Client: The target is a DUF1540 domain-containing protein from Clostridium senegalense, or possibly one domain of it.

Target sequence: MNGSLSCNAQNCLYNANGLCGASVIKVRGGNAESSAFTQCDSFAEKGLKNSLANMFNMNIQGEIKQAFTNTSIEMYPKIECDARNCVYNIGNVCSADYIQINGQTALSSTRTECSTFKK

Starting minibinder, 84 residues: SMLKREVRRRILRKFDGFRRILKPNISKLTVDEIADIVDAFIRNGIKMVRRKVSQKRERAQLLRLVAREARRLHRFVKRLLAAQ

Predicted complex (target, then binder):
């Protein structure tokens, strides 16, 4: 079971004030030995094309829940992850209590990373 | 079941929403972009059904609904492009 998530990829269509509005994300890492070799494969640049393509992955329920609190993270995705060297990876499910995705200037998945990754 | 009805309603709402957004914006997109977007949207609908519905019979019924709505969407897009 994954915990809460924050993300600074401001150019991602799912980014809502540092939180992730996706229902599900996939983090890719495979044989990654550090955060730098992981990425959020679900990153999608803001825009008409990506908004149309990804309408089924919007976490509307989480967005509603989050509107009623400033003190807890209620809007966060399910995290699928294949970074098999990460201590938090248990059967391709992330067990970390808090996950940080970095990609402040990212315009593509490859410019993002999971900074919570730990070998 | 209640889950099947909820997922069915979501499928219908998302296809309707897609058409409502696409129609006024179609001139902003190339034909190849529209084809790619439609394909991705449908694939994501199939993924949502498979994630949310584990009961085999209900999942099959909902996937048939997605297929029907996909055919309707393809016809809708063809009509929009012909009107350009």
């Amino acid at each position: 079971m994954n915990g809460s998530l924050s993300c600074n990829a401001q150019n991602c269509l799912y980014n809502a004030n540092g939180l992730c509005g996706a229902s599900v994300i996939k983090v890719r890492g495979g044989n990654a030995e550090s955060s730098a070799f992981t990425q959020c494969d679900s990153f999608a640049e803001k825009g008409l094309k990506n908004s149309l393509a990804n309408m089924f992955n919007m976490n509307i329920q989480g967005e509603i829940k989050q509107a009623f609190t400033n003190t807890s993270i209620e809007m966060y995705p399910k995290i699928e992850c294949d970074a098999r060297n990460c201590v938090y990876n248990i059967g391709n499910v992330c067990s970390a209590d808090y996950i940080q995705i970095n990609g402040q200037t990212a315009l593509s998945s490859t410019r993002t990373e999971c900074s919570t990754f730990k070998k | 079941s209640m889950l099947k009805r909820e997922v069915r309603r979501r499928i219908l709402r998302k296809f309707d929403g897609f058409r409502r957004i696409l129609k006024p914006n179609i001139s902003k997109l190339t034909v190849d972009e529209i084809a790619d977007i439609v394909d991705a949207f449908i694939r994501n609908g199939i993924k949502m059904v498979r994630r949310k519905v584990s009961q085999k019979r209900e999942r099959a019924q909902l996937l048939r609904l997605v297929a029907r709505e996909a055919r309707r969407l393809h016809r809708f897009v063809k009509r929009l492009l012909a009107a350009q």

Where is the site?

Consultant: It centers on the target's helical L48, K49, L52 and A53, and loop residues M55 and F56. All structures and binding outcomes here are computational estimates, with nothing measured.

Client: The first round mutates the binder with F18→D + A40→F + N44→H. What happens?

Consultant: F18 rests on target L52 and M55, A40 grazes A53, and N44 hydrogen-bonds to A53's backbone. Predicted affinity falls sharply, leaving no reliable binding arrangement. Burying a charge against greasy side chains is one plausible cause.

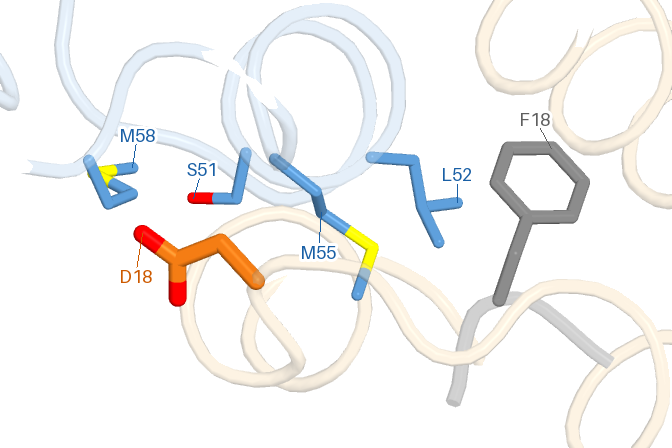
F18→D on the earlier pose near target L52 and M55, with the old side chain gray, the new orange and target residues blue. Here and below, any dashes link polar atoms that lie close in one sampled model; only those that persist from model to model count as bonds in the text.

Client: What about F15→Y + F41→V?

Consultant: F15 contacts target F56, and F41 covers M55 and F56. Predicted binding is greatly reduced, with no dependable placement. Valine may leave a cavity, or tyrosine may bury its hydroxyl.

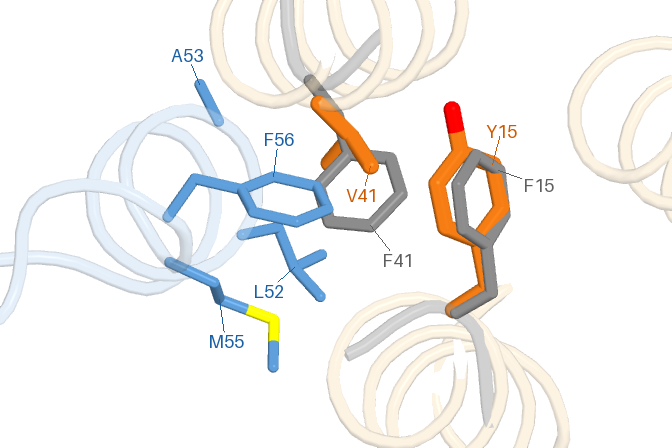
F15→Y + F41→V on the earlier pose, near target M55 and F56.

Client: And K14→Q + F41→M?

Consultant: Like F41, K14 lies against target M55 and F56, and it also hydrogen-bonds to M55's backbone. The pair badly underperforms in silico, and its position is uncertain. Losing lysine's reach or the flat ring could be responsible.

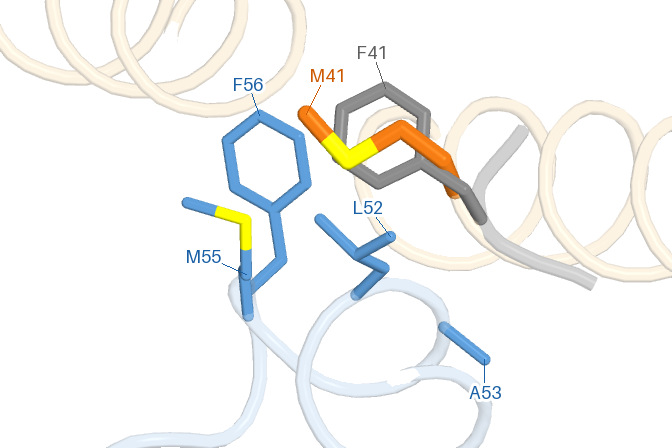
F41→M near target M55 and F56.

Client: I21→N + F41→H + R51→E?

Consultant: I21 touches target L52 and M55, beside F41's patch, while R51 meets V24 and forms a salt bridge with E80. Predicted affinity is far lower, without a credible complex. Added polarity on the greasy patch and repulsion from E80 are both suspects.

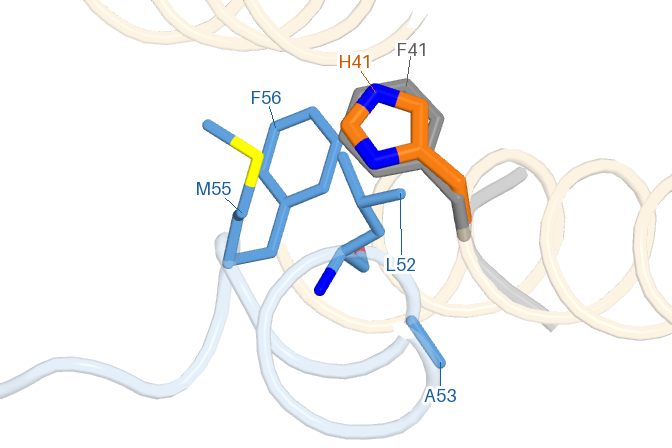
F41→H on the earlier pose, near target M55 and F56.

Client: How does L22→H + G45→S fare?

Consultant: L22, in the first helix, brushes target L52, and G45, in the second, brushes F56. The combination is predicted to be very harmful, and no clear docking emerges. These spots may lack room for a ring or hydroxyl.

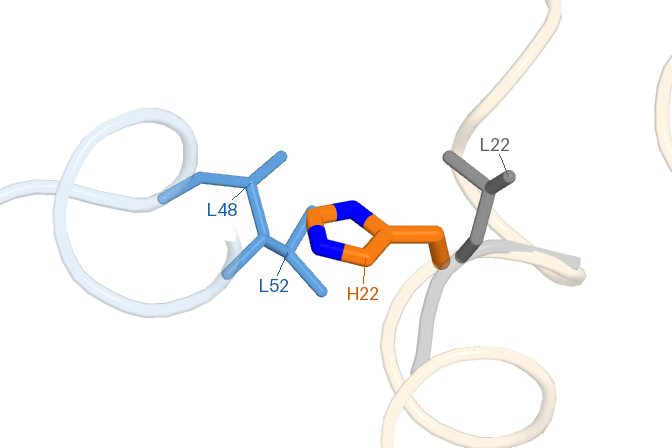
L22→H on the earlier pose, near target L48 and L52.

Client: F18→Y alone?

Consultant: This ring sits on target L52 and M55. Predicted affinity drops steeply, and the binder finds no convincing position. Only a hydroxyl is added, suggesting a snug, nonpolar environment, which would also disfavor the earlier aspartate.

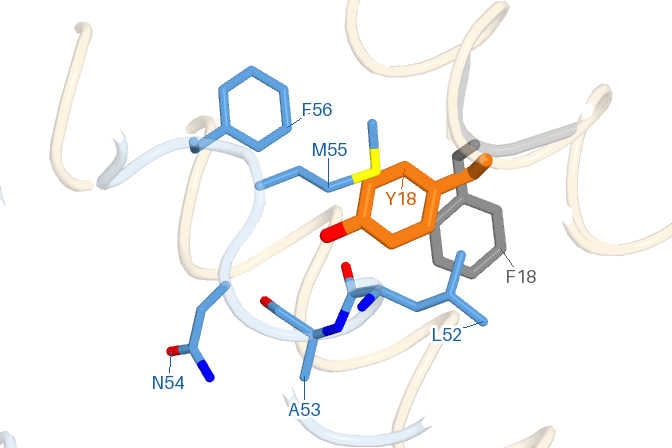
F18→Y on the earlier pose, near target L52 and M55.

Client: R10→E?

Consultant: R10, in the first helix, only skims target F56. Predicted affinity rises, making this the working design. Glutamate skims F56 too, so contacts offer no explanation, though it might ease repulsion within this arginine-rich helix.

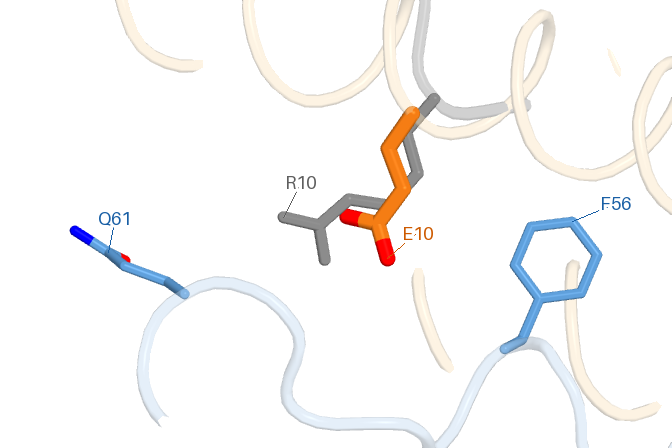
R10→E near target F56 and Q61.

Client: G17→M + I21→T?

Consultant: G17 hardly reaches target M55, while I21 leans on L52 and M55. Predicted binding is improved, and both mutations join the working design. M17 now lies against M55, and T21 keeps both partners. Binder L22 settles onto L52, and K14 gains a hydrogen bond to target M58's backbone. Methionine may fill a gap and threonine let the helix settle, but their effects are inseparable.

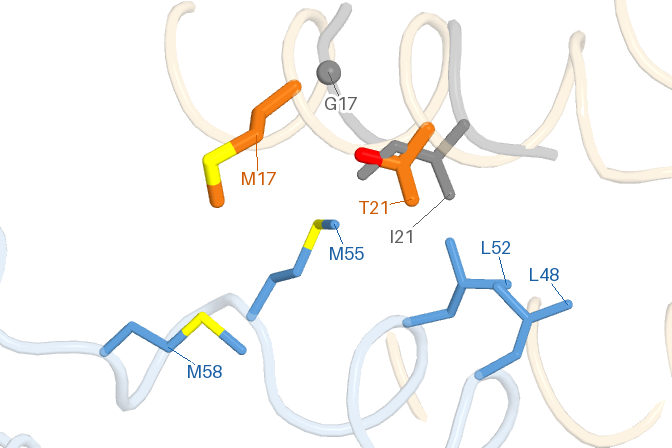
G17→M + I21→T near target L52, M55 and M58.

Client: K14→E + F41→Y?

Consultant: Both residues contact target M55 and F56, with K14 bonding to the backbone at M55 and M58. Predicted affinity is much lower, with no trustworthy arrangement. Glutamate cannot donate those hydrogen bonds, and tyrosine may bury a hydroxyl.

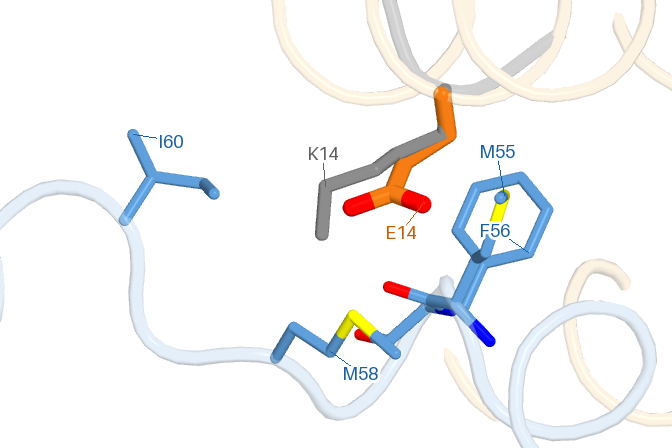
K14→E on the earlier pose, near target M55, F56 and M58.

Client: M17→F + E33→L?

Consultant: M17 contacts target M55, and E33, in the second helix, pairs with K49's charge. This variant underperforms severely in silico, leaving its placement unresolved. Leucine cannot make the salt bridge, and a rigid ring may crowd M55.

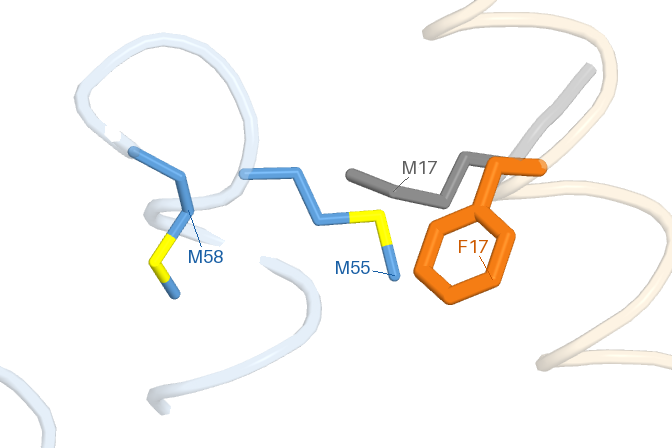
M17→F near target M55 and M58.

Client: I11→V + R51→Y?

Consultant: I11 grazes target F56, and R51 rests on V24 in a strand. Predicted binding is reduced. V11 still grazes F56, while Y51 touches V24 and K78. The added contact brings no net benefit, perhaps because a positive charge better suits the neighborhood of target E80.

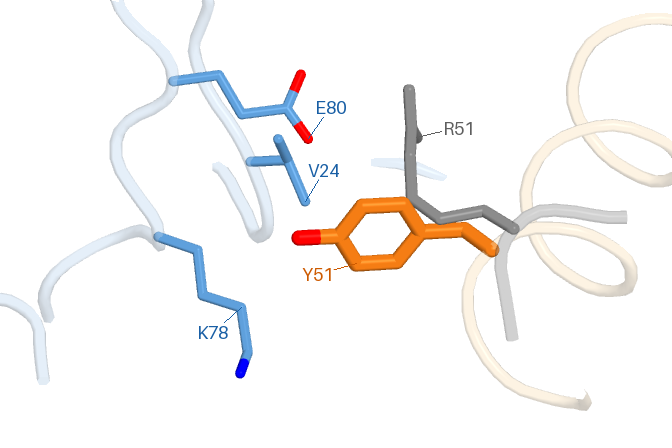
R51→Y near target V24, K78 and E80.

Client: M17→R?

Consultant: Methionine here lies on target M55. The mutation is predicted to be harmful. Arginine still reaches M55, but binder F18 loses its contact there. A long, charged side chain probably suits this greasy surface less well.

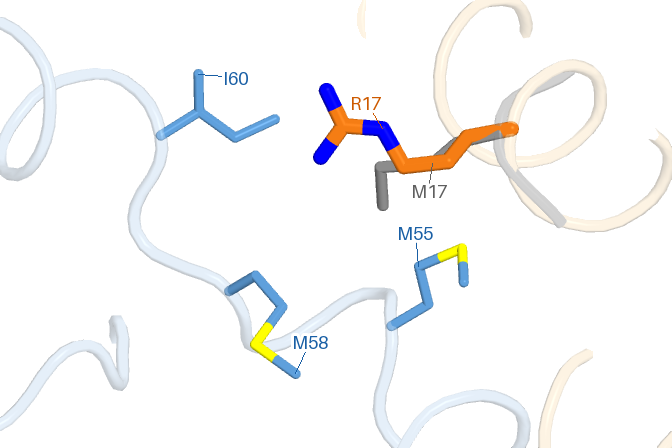
M17→R near target M55, M58 and I60.

Client: E6→Q + Q55→N?

Consultant: Neither binder residue, in the first helix and a loop respectively, touches the target consistently. The pair outperforms the working design in silico and is carried forward. The replacements make no lasting contact either, so the interface does not explain the gain.

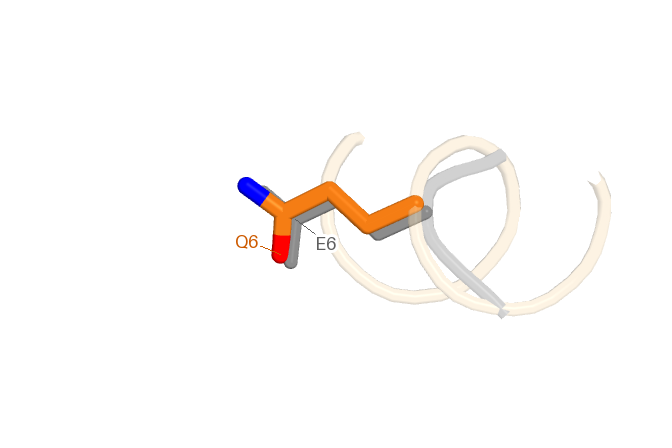
E6→Q, with no target residue close enough to draw.

Client: M17→Q + S27→D + K52→I?

Consultant: M17 touches target M55, while binder S27 and K52 have no regular partners. Predicted affinity falls. Q17 retains M55, and D27 stays free. Binder I52 and E10 reach target I60, and Q6 meets I64 and F68, but K14 loses its bond to M58. That loss, or polarity at position 17, may outweigh the added contacts.

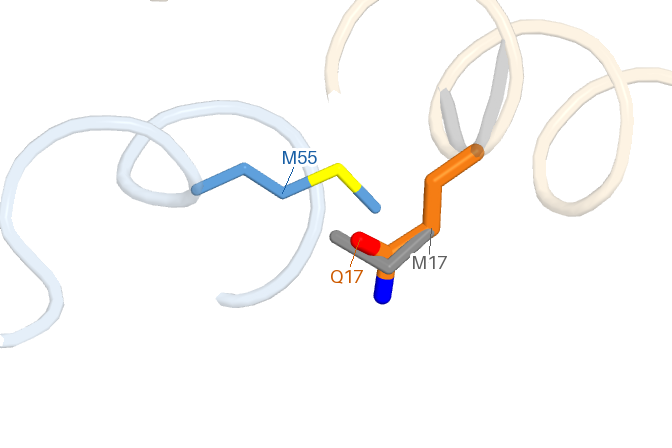
M17→Q near target M55, with the old binder laid onto the new pose.

Client: I11→V by itself?

Consultant: I11 makes only glancing contact with target F56. Predicted binding is essentially unchanged, and the working design stays. Valine makes the same light contact, which suggests that R51→Y caused the earlier pair's decline.

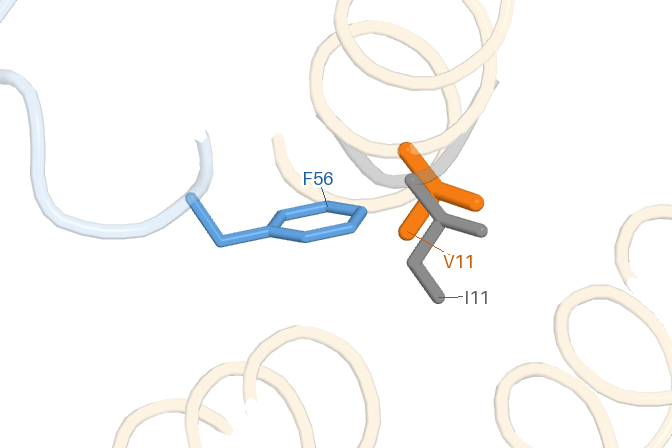
I11→V near target F56.

Client: F15→M?

Consultant: F15 presses against target F56. The swap is predicted to be harmless, though it is not adopted. Methionine keeps the contact, so nonpolar bulk apparently suffices without a ring.

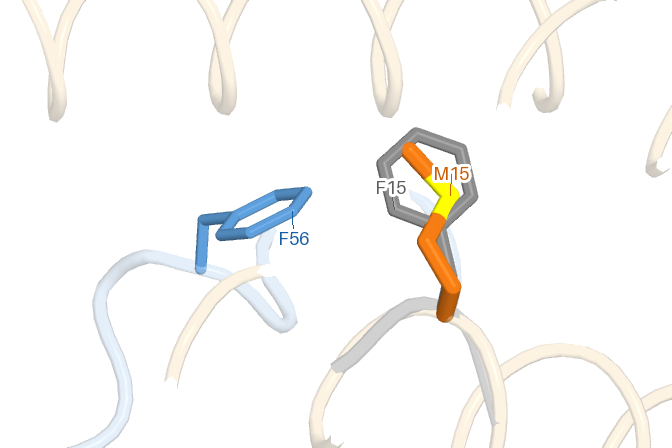
F15→M near target F56.

Client: A40→L + G45→L?

Consultant: These small second-helix residues lightly touch target A53 and F56, respectively. Predicted affinity plunges, and no reliable complex forms. Both earlier rounds that enlarged either position went the same way, suggesting crowding, although neither position is mutated alone.

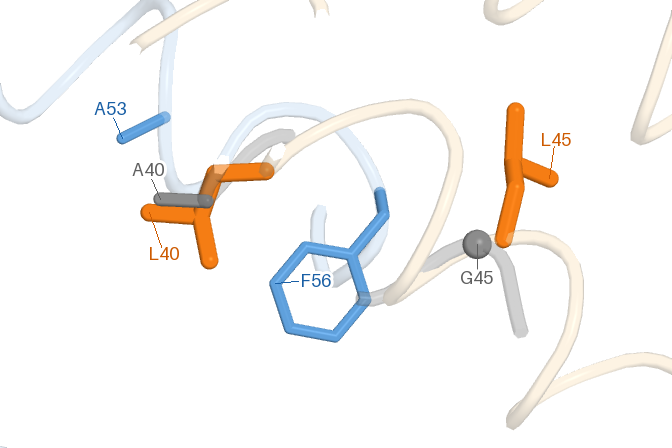
A40→L + G45→L near target A53 and F56.

Client: I11→V + E33→D + H74→K?

Consultant: I11 skims target F56, E33 forms a salt bridge with K49, and H74, in the third helix, has no consistent partner. Predicted affinity is higher, and all three enter the working design. The contacts stay the same, including the bridge. Since I11→V alone is neutral, the shorter acid or the new lysine probably contributes, but the contacts cannot say which.

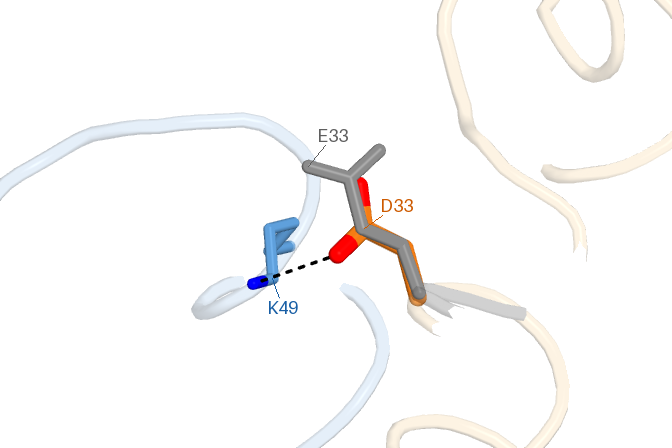
E33→D near target K49.

Client: N25→Y?

Consultant: N25, in the loop after the first helix, rests on target L48. Predicted binding is reduced. Tyrosine keeps that contact, but binder K28 loses its own with L48, perhaps displaced by the ring.

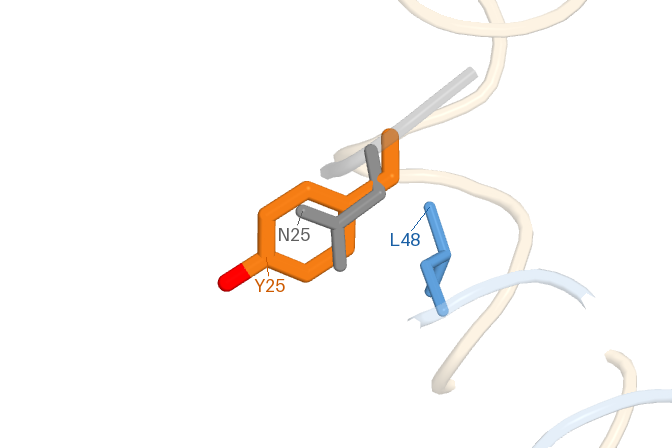
N25→Y near target L48.

Client: Which design is best overall?

Consultant: The one carrying E6→Q + R10→E + I11→V + G17→M + I21→T + E33→D + Q55→N + H74→K. Its predicted affinity is far higher than the start's, and its interface is modelled with confidence.

Final sequence: SMLKRQVRREVLRKFDMFRRTLKPNISKLTVDDIADIVDAFIRNGIKMVRRKVSNKRERAQLLRLVAREARRLKRFVKRLLAAQ

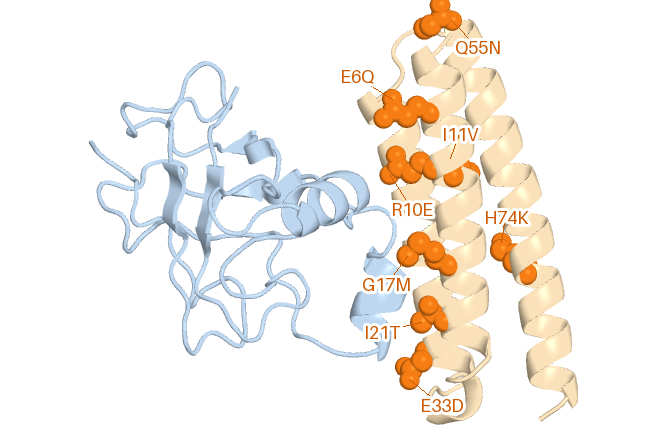
The final complex, with the target pale blue, the binder pale orange and side chains that differ from the start as orange spheres.

Client: What does this target want from a binder?

Consultant: The predictions favor close, largely nonpolar coverage of target L52, M55 and F56. On the binder, that means phenylalanine at 18, methionine at 17, phenylalanine or methionine at 15, and support from T21, L22, I37 and M48. F41 appears worth keeping, although its replacements always come with other mutations.

Around that core, they favor binder K14 and N44 bonding to the target's backbone, an acid at 33 facing target K49, R51 against target V24, and a compact residue at 25 sharing target L48 with binder K28 and L29.

They disfavor a hydroxyl on the ring at 18, arginine at 17, tyrosine at 25 and, less certainly, a charge at 18 or added bulk at 40 and 45. Extra peripheral contacts do not by themselves improve predicted binding.